Client: What is the starting design, and how does it sit on its target?

Consultant: It is a nanobody against a metal-binding protein from Photobacterium. Structures and binding effects here all come from computation, with nothing measured.

Client: These are the sequences, numbered sequentially along each chain rather than by an antibody scheme.

Target: MNTFHAHDILNLLIESDTPYTLATLKTEVVDKFGADATFYTCKLKDLSIEQLLQFFVEKNKVTINDDIVTANIANMCHH

Nanobody: QVKLQESGGGLVQPGGSLRLSCASSVPLSDFVTMGWYRQAPGKQRELVAGIIGRTDTFYADSVKGRFTISRDDAKNTVFLQMNSLTTEDTAVYYCNAIRQYGGYSERYWGQGTQVTVSS

In silico complex, binder last:
Amino acid sequence: MNTFHAHDILNLLIESDTPYTLATLKTEVVDKFGADATFYTCKLKDLSIEQLLQFFVEKNKVTINDDIVTANIANMCHH
Amino acid sequence: QVKLQESGGGLVQPGGSLRLSCASSVPLSDFVTMGWYRQAPGKQRELVAGIIGRTDTFYADSVKGRFTISRDDAKNTVFLQMNSLTTEDTAVYYCNAIRQYGGYSERYWGQGTQVTVSS
Repeated sequence: MNTFHAHDILNLLIESDTPYTLATLKTEVVDKFGADATFYTCKLKDLSIEQLLQFFVEKNKVTINDDIVTANIANMCHH
Repeated sequence: QVKLQESGGGLVQPGGSLRLSCASSVPLSDFVTMGWYRQAPGKQRELVAGIIGRTDTFYADSVKGRFTISRDDAKNTVFLQMNSLTTEDTAVYYCNAIRQYGGYSERYWGQGTQVTVSS
């Protein structure tokens, strides 16, 4: 089973020239990381993409509006 | 003002079923995520099930195949159908939702409903 850092998903969003919907993001995540991929943060592990997105929404690192998923670049430098 | 109100908890025998409801004072479309958490005595509150966006559902491993989250937008209500209950499912169940706007997220909790699984 492959596990990846949560920031890899933020980078995917930031580096894309086209906006993602939830559906297209999940498809791209499967294509790039595999259907079985899990994600980790400093505090959390074994997150599915949906659990990771909920965490990002809670921390306002990502916004989801009308199914469009956007990374909040300004929040990424607040450590 | 957003209010979430849980109902449907109670006492049930092992192997039984319960259906929890979470009524929202605002349309469910206002929320980015909705879900259920639970807290058993002496344990931390844990995610049980969630909906992200309109249709994407997800579940804790411990409840997959037994619990189903759903929503009824006409009734402004989120449901948790709980089947094949065990004593380990005994907890207070909390409805949760997150609304986003203007560069921040607001998280809302219900008051909780007790689920007790006992012979």

Consultant: The nanobody's Thr33, Ile52, Phe58 and Ile98 cover the target helix spanning Glu50 to Glu58, while its Gln100 hydrogen-bonds to the neighbouring strand. Each step mutates the template, meaning the best nanobody so far, and is compared with it.

Client: The first step is D56T/S105T. Asp56 in CDR2 forms a salt bridge with target Lys26, and Ser105 in CDR3 hydrogen-bonds to target Asn60 and the Val57 backbone. What happens?

Consultant: The predicted effect is positive, so this becomes the template. The salt bridge and backbone bond go, but Thr105 both bonds to Asn60 and rests against it. Its extra methyl may help, though either mutation could be responsible.

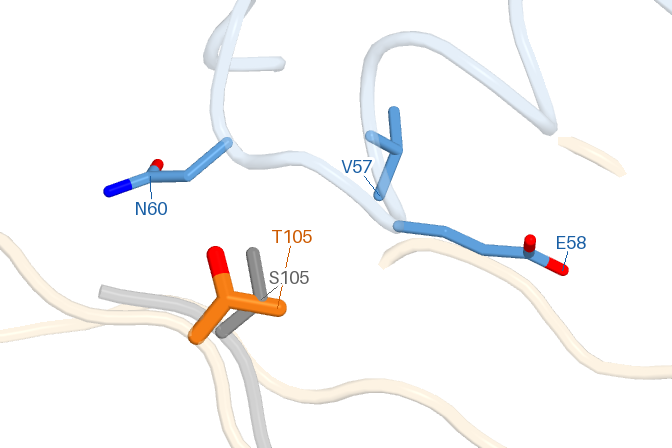
S105T beside target Val57, Glu58 and Asn60, with the old side chain gray, the new one orange and target residues blue. Dashes in these pictures mark polar contacts in a single prediction; only those that persist from model to model count as bonds in the text.

Client: What about F58Q/N96R? Phe58 in CDR2 lies against target Glu50, Gln51 and Gln54, and Asn96 in CDR3 grazes Gln54.

Consultant: Here the predicted effect is negative. Gln58 adds a hydrogen bond to target Gln54, and Arg96 a salt bridge to Glu58. Those polar gains may not repay the loss of a broad aromatic face.

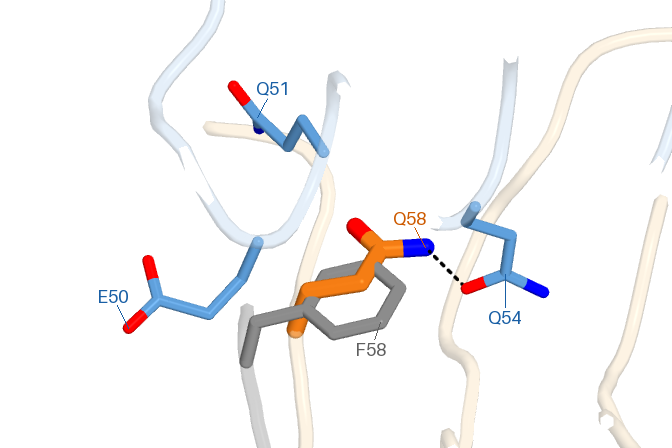
F58Q with target Glu50, Gln51 and Gln54.

Client: And Y59L/R107Q? Tyr59 in CDR2 only brushes target Gln51, as Arg107 in CDR3 now does Glu58.

Consultant: Both carry forward, because the predicted effect is positive. The new side chains remain peripheral, while framework Leu47 gains contact with target Gln54. The contacts offer no clear explanation.

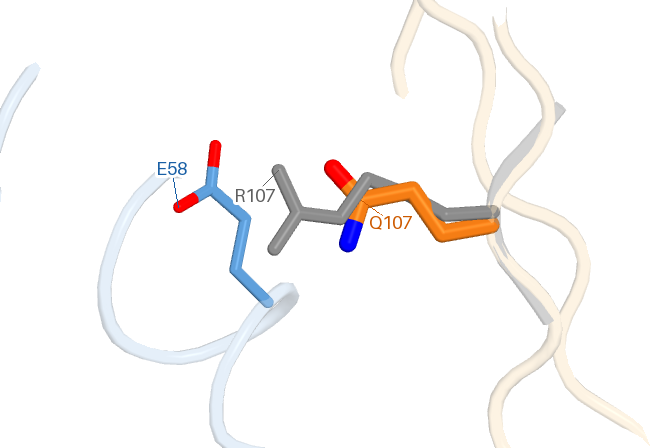
R107Q near target Glu58.

Client: Next is T33V/I52L. Thr33 in CDR1 touches target Gln54 and Val57, and Ile52 in CDR2 meets Leu22 and Glu50.

Consultant: The pair has a negative predicted effect. Leu52 additionally reaches target Leu53 and Gln54, but Val33 loses Gln54. Threonine's hydroxyl may suit that polar neighbour better than a methyl does.

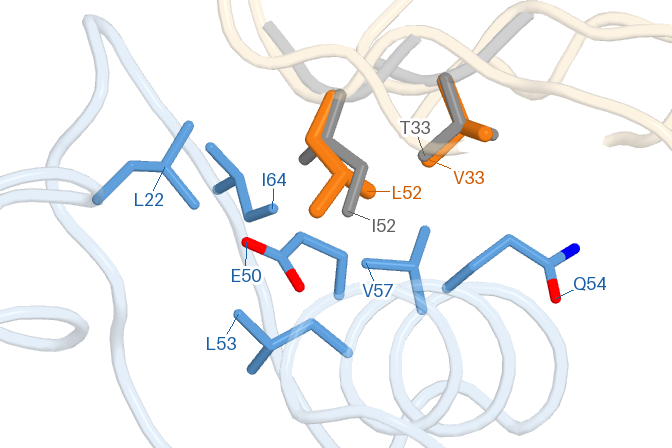
T33V/I52L among target Leu22, Glu50, Leu53, Gln54 and Val57.

Client: How does T57V/Q100M fare? Thr57 in CDR2 skims target Glu50. Gln100 in CDR3 contacts target Thr63 and bonds to the backbone of Val62 and Ile64.

Consultant: Its predicted effect is negative. The binder's Val57 makes no lasting contact, and Met100 touches target Val57 and Thr63 without either backbone bond. An exposed strand edge probably needs a partner like glutamine's amide, which both donates and accepts hydrogen bonds.

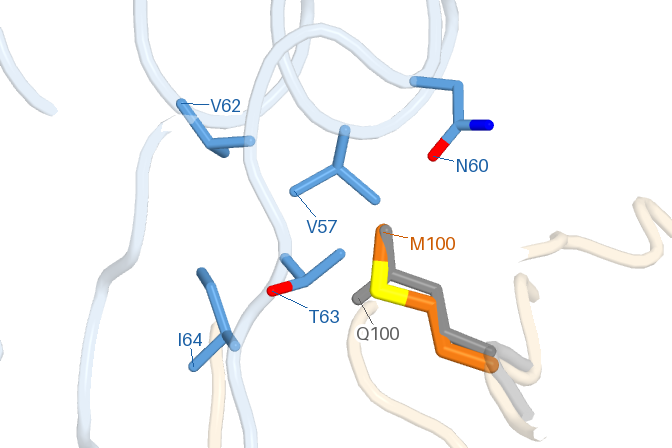
Q100M beside target Val57, Val62, Thr63 and Ile64.

Client: T33M/F58S replaces the threonine on target Gln54 and Val57, and the ring over Glu50, Gln51 and Gln54.

Consultant: The predicted effect is strongly negative. Met33 extends to target Glu58 and Ser58 bonds to Gln54, but framework Tyr37 loses its own bond to Gln54. Methionine may crowd the helix while serine covers too little of it.

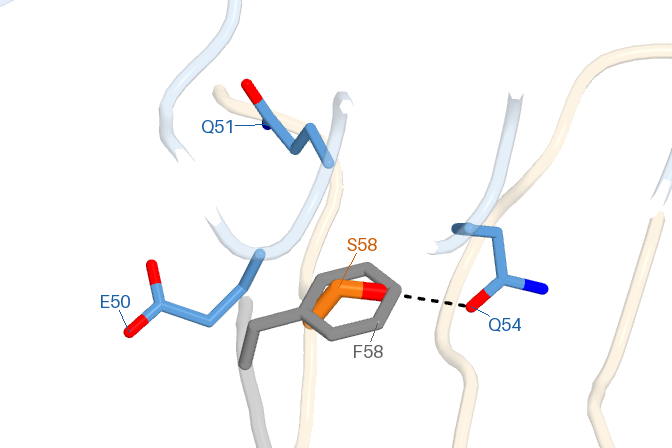
F58S with target Glu50, Gln51 and Gln54.

Client: What of D30N/T33I, both in CDR1? Asp30 has no persistent contact, and Thr33 sits on target Gln54 and Val57.

Consultant: That gives a large negative predicted effect. Asn30 stays out of the interface and Ile33 keeps both neighbours, so contacts explain little. Added bulk or the missing hydroxyl at 33 is a plausible cause.

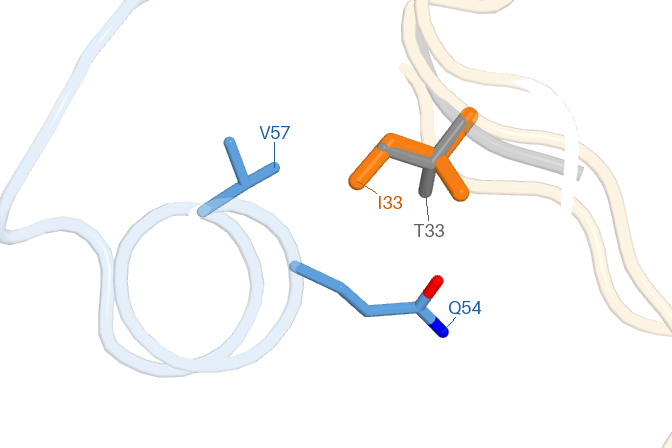
T33I against target Gln54 and Val57.

Client: F58Y/Q100Y changes the ring on the target helix and the glutamine bonded to target Val62 and Ile64.

Consultant: The predicted effect is heavily negative. Tyr58 keeps the same helix contacts, while Tyr100 retains the bond to Ile64 but not to Val62. That points tentatively to position 100.

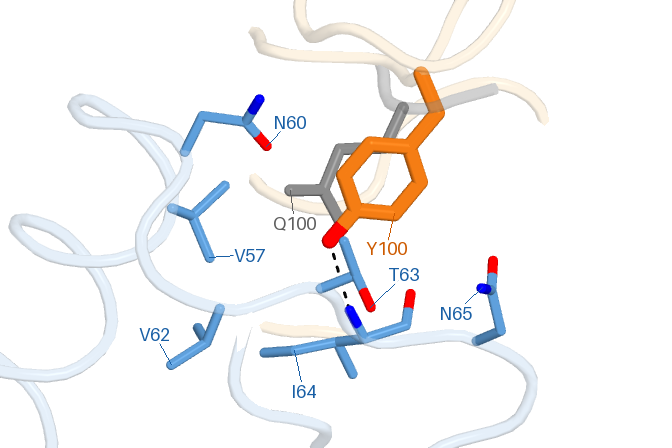
Q100Y beside target Val62, Thr63 and Ile64.

Client: Then G53R/T56S, in CDR2. Gly53 lightly touches target Leu22, and Thr56 grazes Leu22 and Glu50.

Consultant: The predicted effect comes out negative. Arg53 meets target Leu22 and Ile64 and forms a salt bridge with Asp67, while Ser56 bonds to Lys26. These gains don't explain the result, though the loop may need glycine's flexibility.

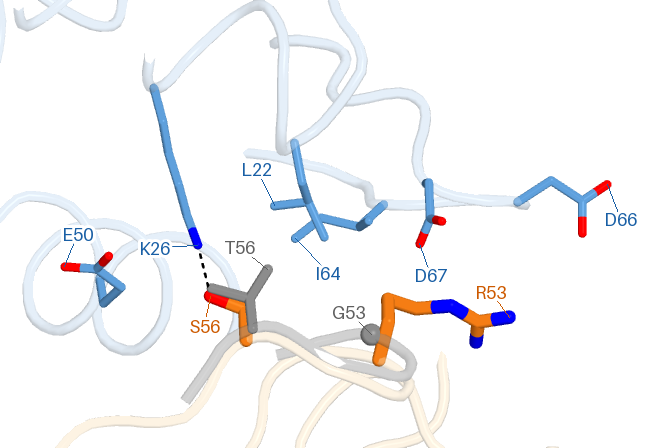
G53R/T56S near target Leu22, Lys26, Ile64 and Asp67.

Client: And I52F/T105N? Ile52 rests on target Leu22 and Glu50, and Thr105 holds Asn60.

Consultant: For these, the predicted effect is sharply negative. Asn105 trades Asn60 for the backbone of target Val57 and Glu58. Phe52 reaches target Gln54 while the binder's Thr33 and Phe58 lose it, suggesting that the ring displaces its neighbours.

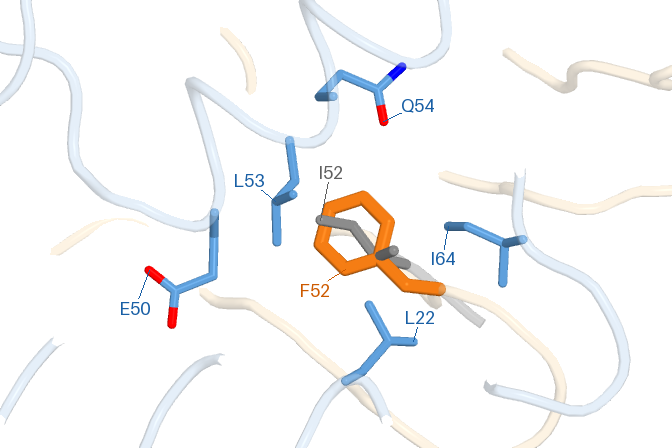
I52F among target Leu22, Glu50, Leu53 and Gln54.

Client: I52F/L59Y makes the same swap beside target Leu22 and Glu50, and restores tyrosine where Leu59 brushes Gln51.

Consultant: Again the predicted effect is strongly negative. Tyr59 makes no stable contact. Phe52 adds target Leu53 and Gln54, but Thr33 loses Gln54 and Phe58 loses Gln51, which also fits crowding.

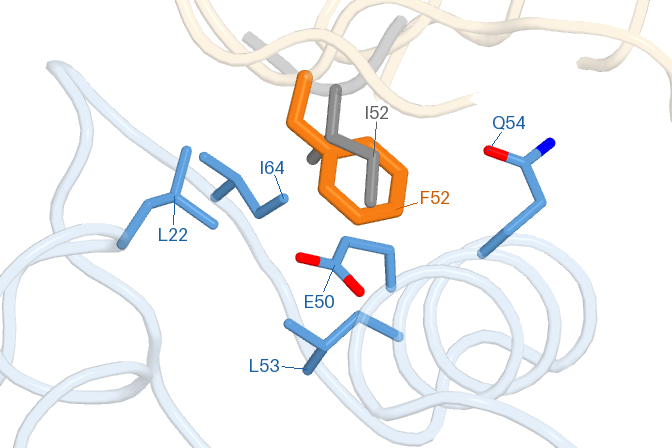
I52F with target Leu22, Glu50, Leu53 and Gln54.

Client: What about T33L/I52F, at the residues touching target Gln54 and Val57, and Leu22 and Glu50, respectively?

Consultant: A large negative effect is predicted. Leu33 loses target Val57, Phe52 shifts from Glu50 toward Leu53 and Ile64, and Phe58 loses Gln54. Two larger side chains probably overfill this space.

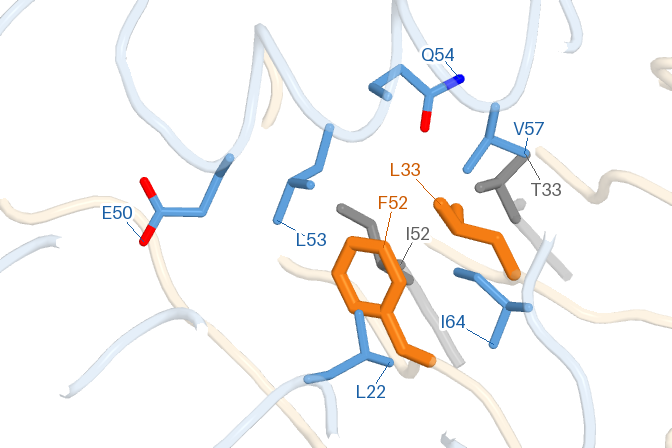
T33L/I52F near target Leu22, Leu53, Gln54, Val57 and Ile64.

Client: F58S/T105S removes the ring on target Glu50, Gln51 and Gln54, and trims the threonine on Asn60.

Consultant: The predicted effect is very negative. Ser105 preserves the Asn60 contacts, whereas Ser58 again bonds to target Gln54 as Tyr37 lets go of it. The missing ring is the likelier cause.

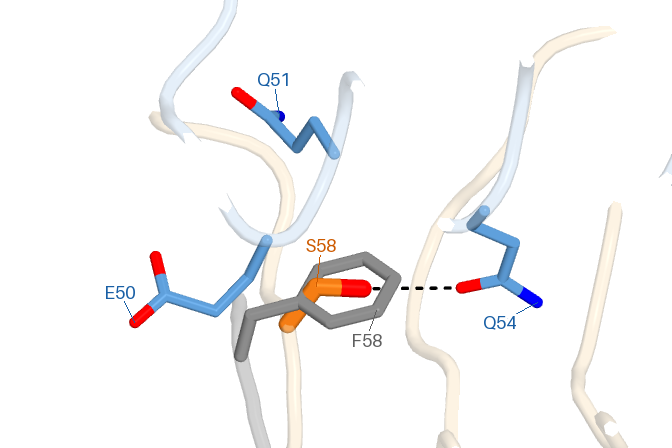
F58S facing target Glu50, Gln51 and Gln54.

Client: Next, I52F/I98L. Ile52 meets target Leu22 and Glu50, and Ile98 in CDR3 lies on Val57 and Glu58.

Consultant: This has a strongly negative predicted effect. Leu98 keeps both contacts, but Phe52 exchanges Glu50 for Gln54, and Thr33 and Phe58 each lose a helix contact. Every pairing with Phe52 has fared badly, which implicates its bulk.

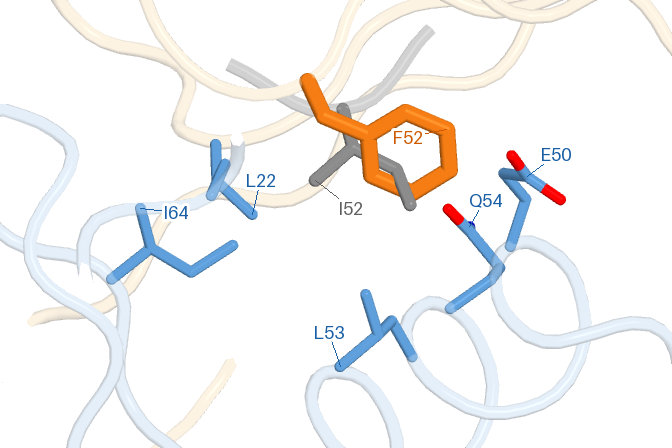
I52F beside target Leu22, Glu50 and Gln54.

Client: And I98L/Q100L, changing the isoleucine on target Val57 and Glu58, and the glutamine bonded to the strand?

Consultant: The predicted effect is negative, and by a wide margin. Leu98 again holds its neighbours, while Leu100 touches only target Thr63. Leucine's side chain cannot hydrogen-bond, so the strand edge is probably left unsatisfied.

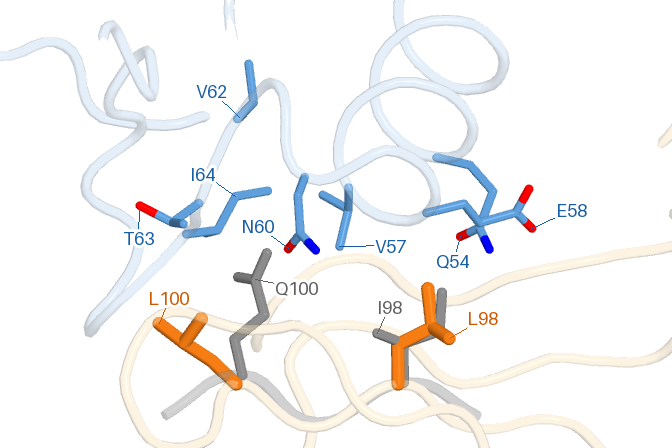
I98L/Q100L with target Val57, Glu58, Val62, Thr63 and Ile64.

Client: How about T105I/Q107K? Thr105 bonds to target Asn60, and Gln107 skims Glu58.

Consultant: The predicted effect is about neutral, and the template stays. Ile105 leans on target Glu58 and Asn60 without the hydrogen bond, while Lys107 contacts Glu58 and bonds to its backbone. Gains and losses may cancel.

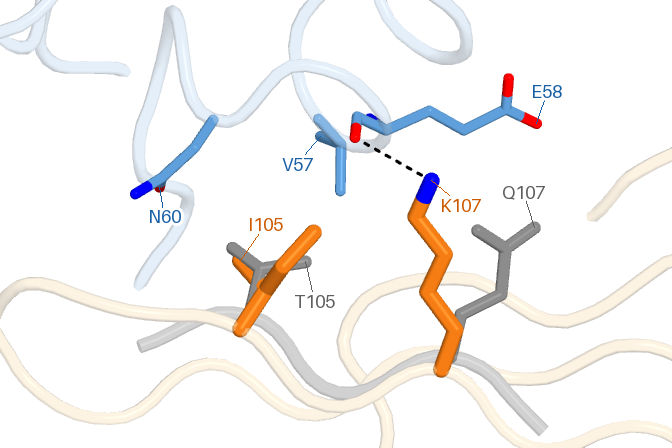
T105I/Q107K near target Glu58 and Asn60.

Client: What does I52L/T55D do? Ile52 touches target Leu22 and Glu50, and Thr55 in CDR2 has no regular partner.

Consultant: The predicted effect is positive, making this the template. Leu52 adds target Leu53 and Gln54, and the backbone of the binder's Arg54 bonds to target Asp67. Asp55 also lies near Asp67, where like charges should repel, so leucine's fit is the more plausible benefit. If so, Val33 was the liability in T33V/I52L, though no mutation is tested alone.

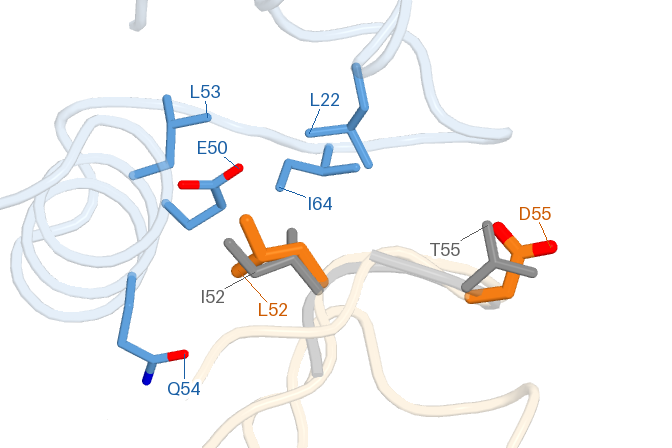
I52L/T55D with target Leu22, Glu50, Leu53 and Gln54.

Client: Which design is best overall?

Consultant: That one, carrying I52L/T55D/D56T/Y59L/S105T/R107Q. It is predicted to bind far better than the start, with a confidently modelled interface.

Final nanobody: QVKLQESGGGLVQPGGSLRLSCASSVPLSDFVTMGWYRQAPGKQRELVAGILGRDTTFLADSVKGRFTISRDDAKNTVFLQMNSLTTEDTAVYYCNAIRQYGGYTEQYWGQGTQVTVSS

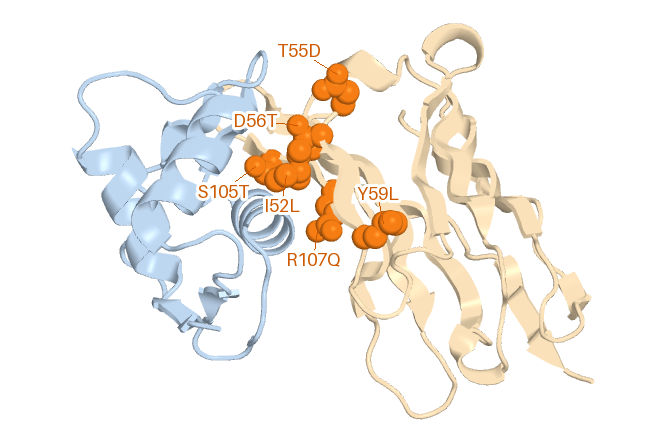
The final complex, with the target pale blue, the binder pale orange and side chains that differ from the start as orange spheres.

Client: So what does this target want from a binder?

Consultant: The predictions favor close-fitting coverage of the target helix: small, polar threonine at binder position 33, leucine at 52, phenylalanine at 58 and isoleucine at 98. They favor glutamine at 100 to pair with the backbone of target Val62 and Ile64, and threonine at 105 beside target Asn60, though that position seems more tolerant.

They disfavor hydrophobic replacements at 33, an aromatic ring at 52, polar substitutes for the ring at 58, and losing the amide at 100. Since mutations come in pairs, these preferences are inferences, but designs that add salt bridges show no predicted gain here, and preserving the fit appears to matter more.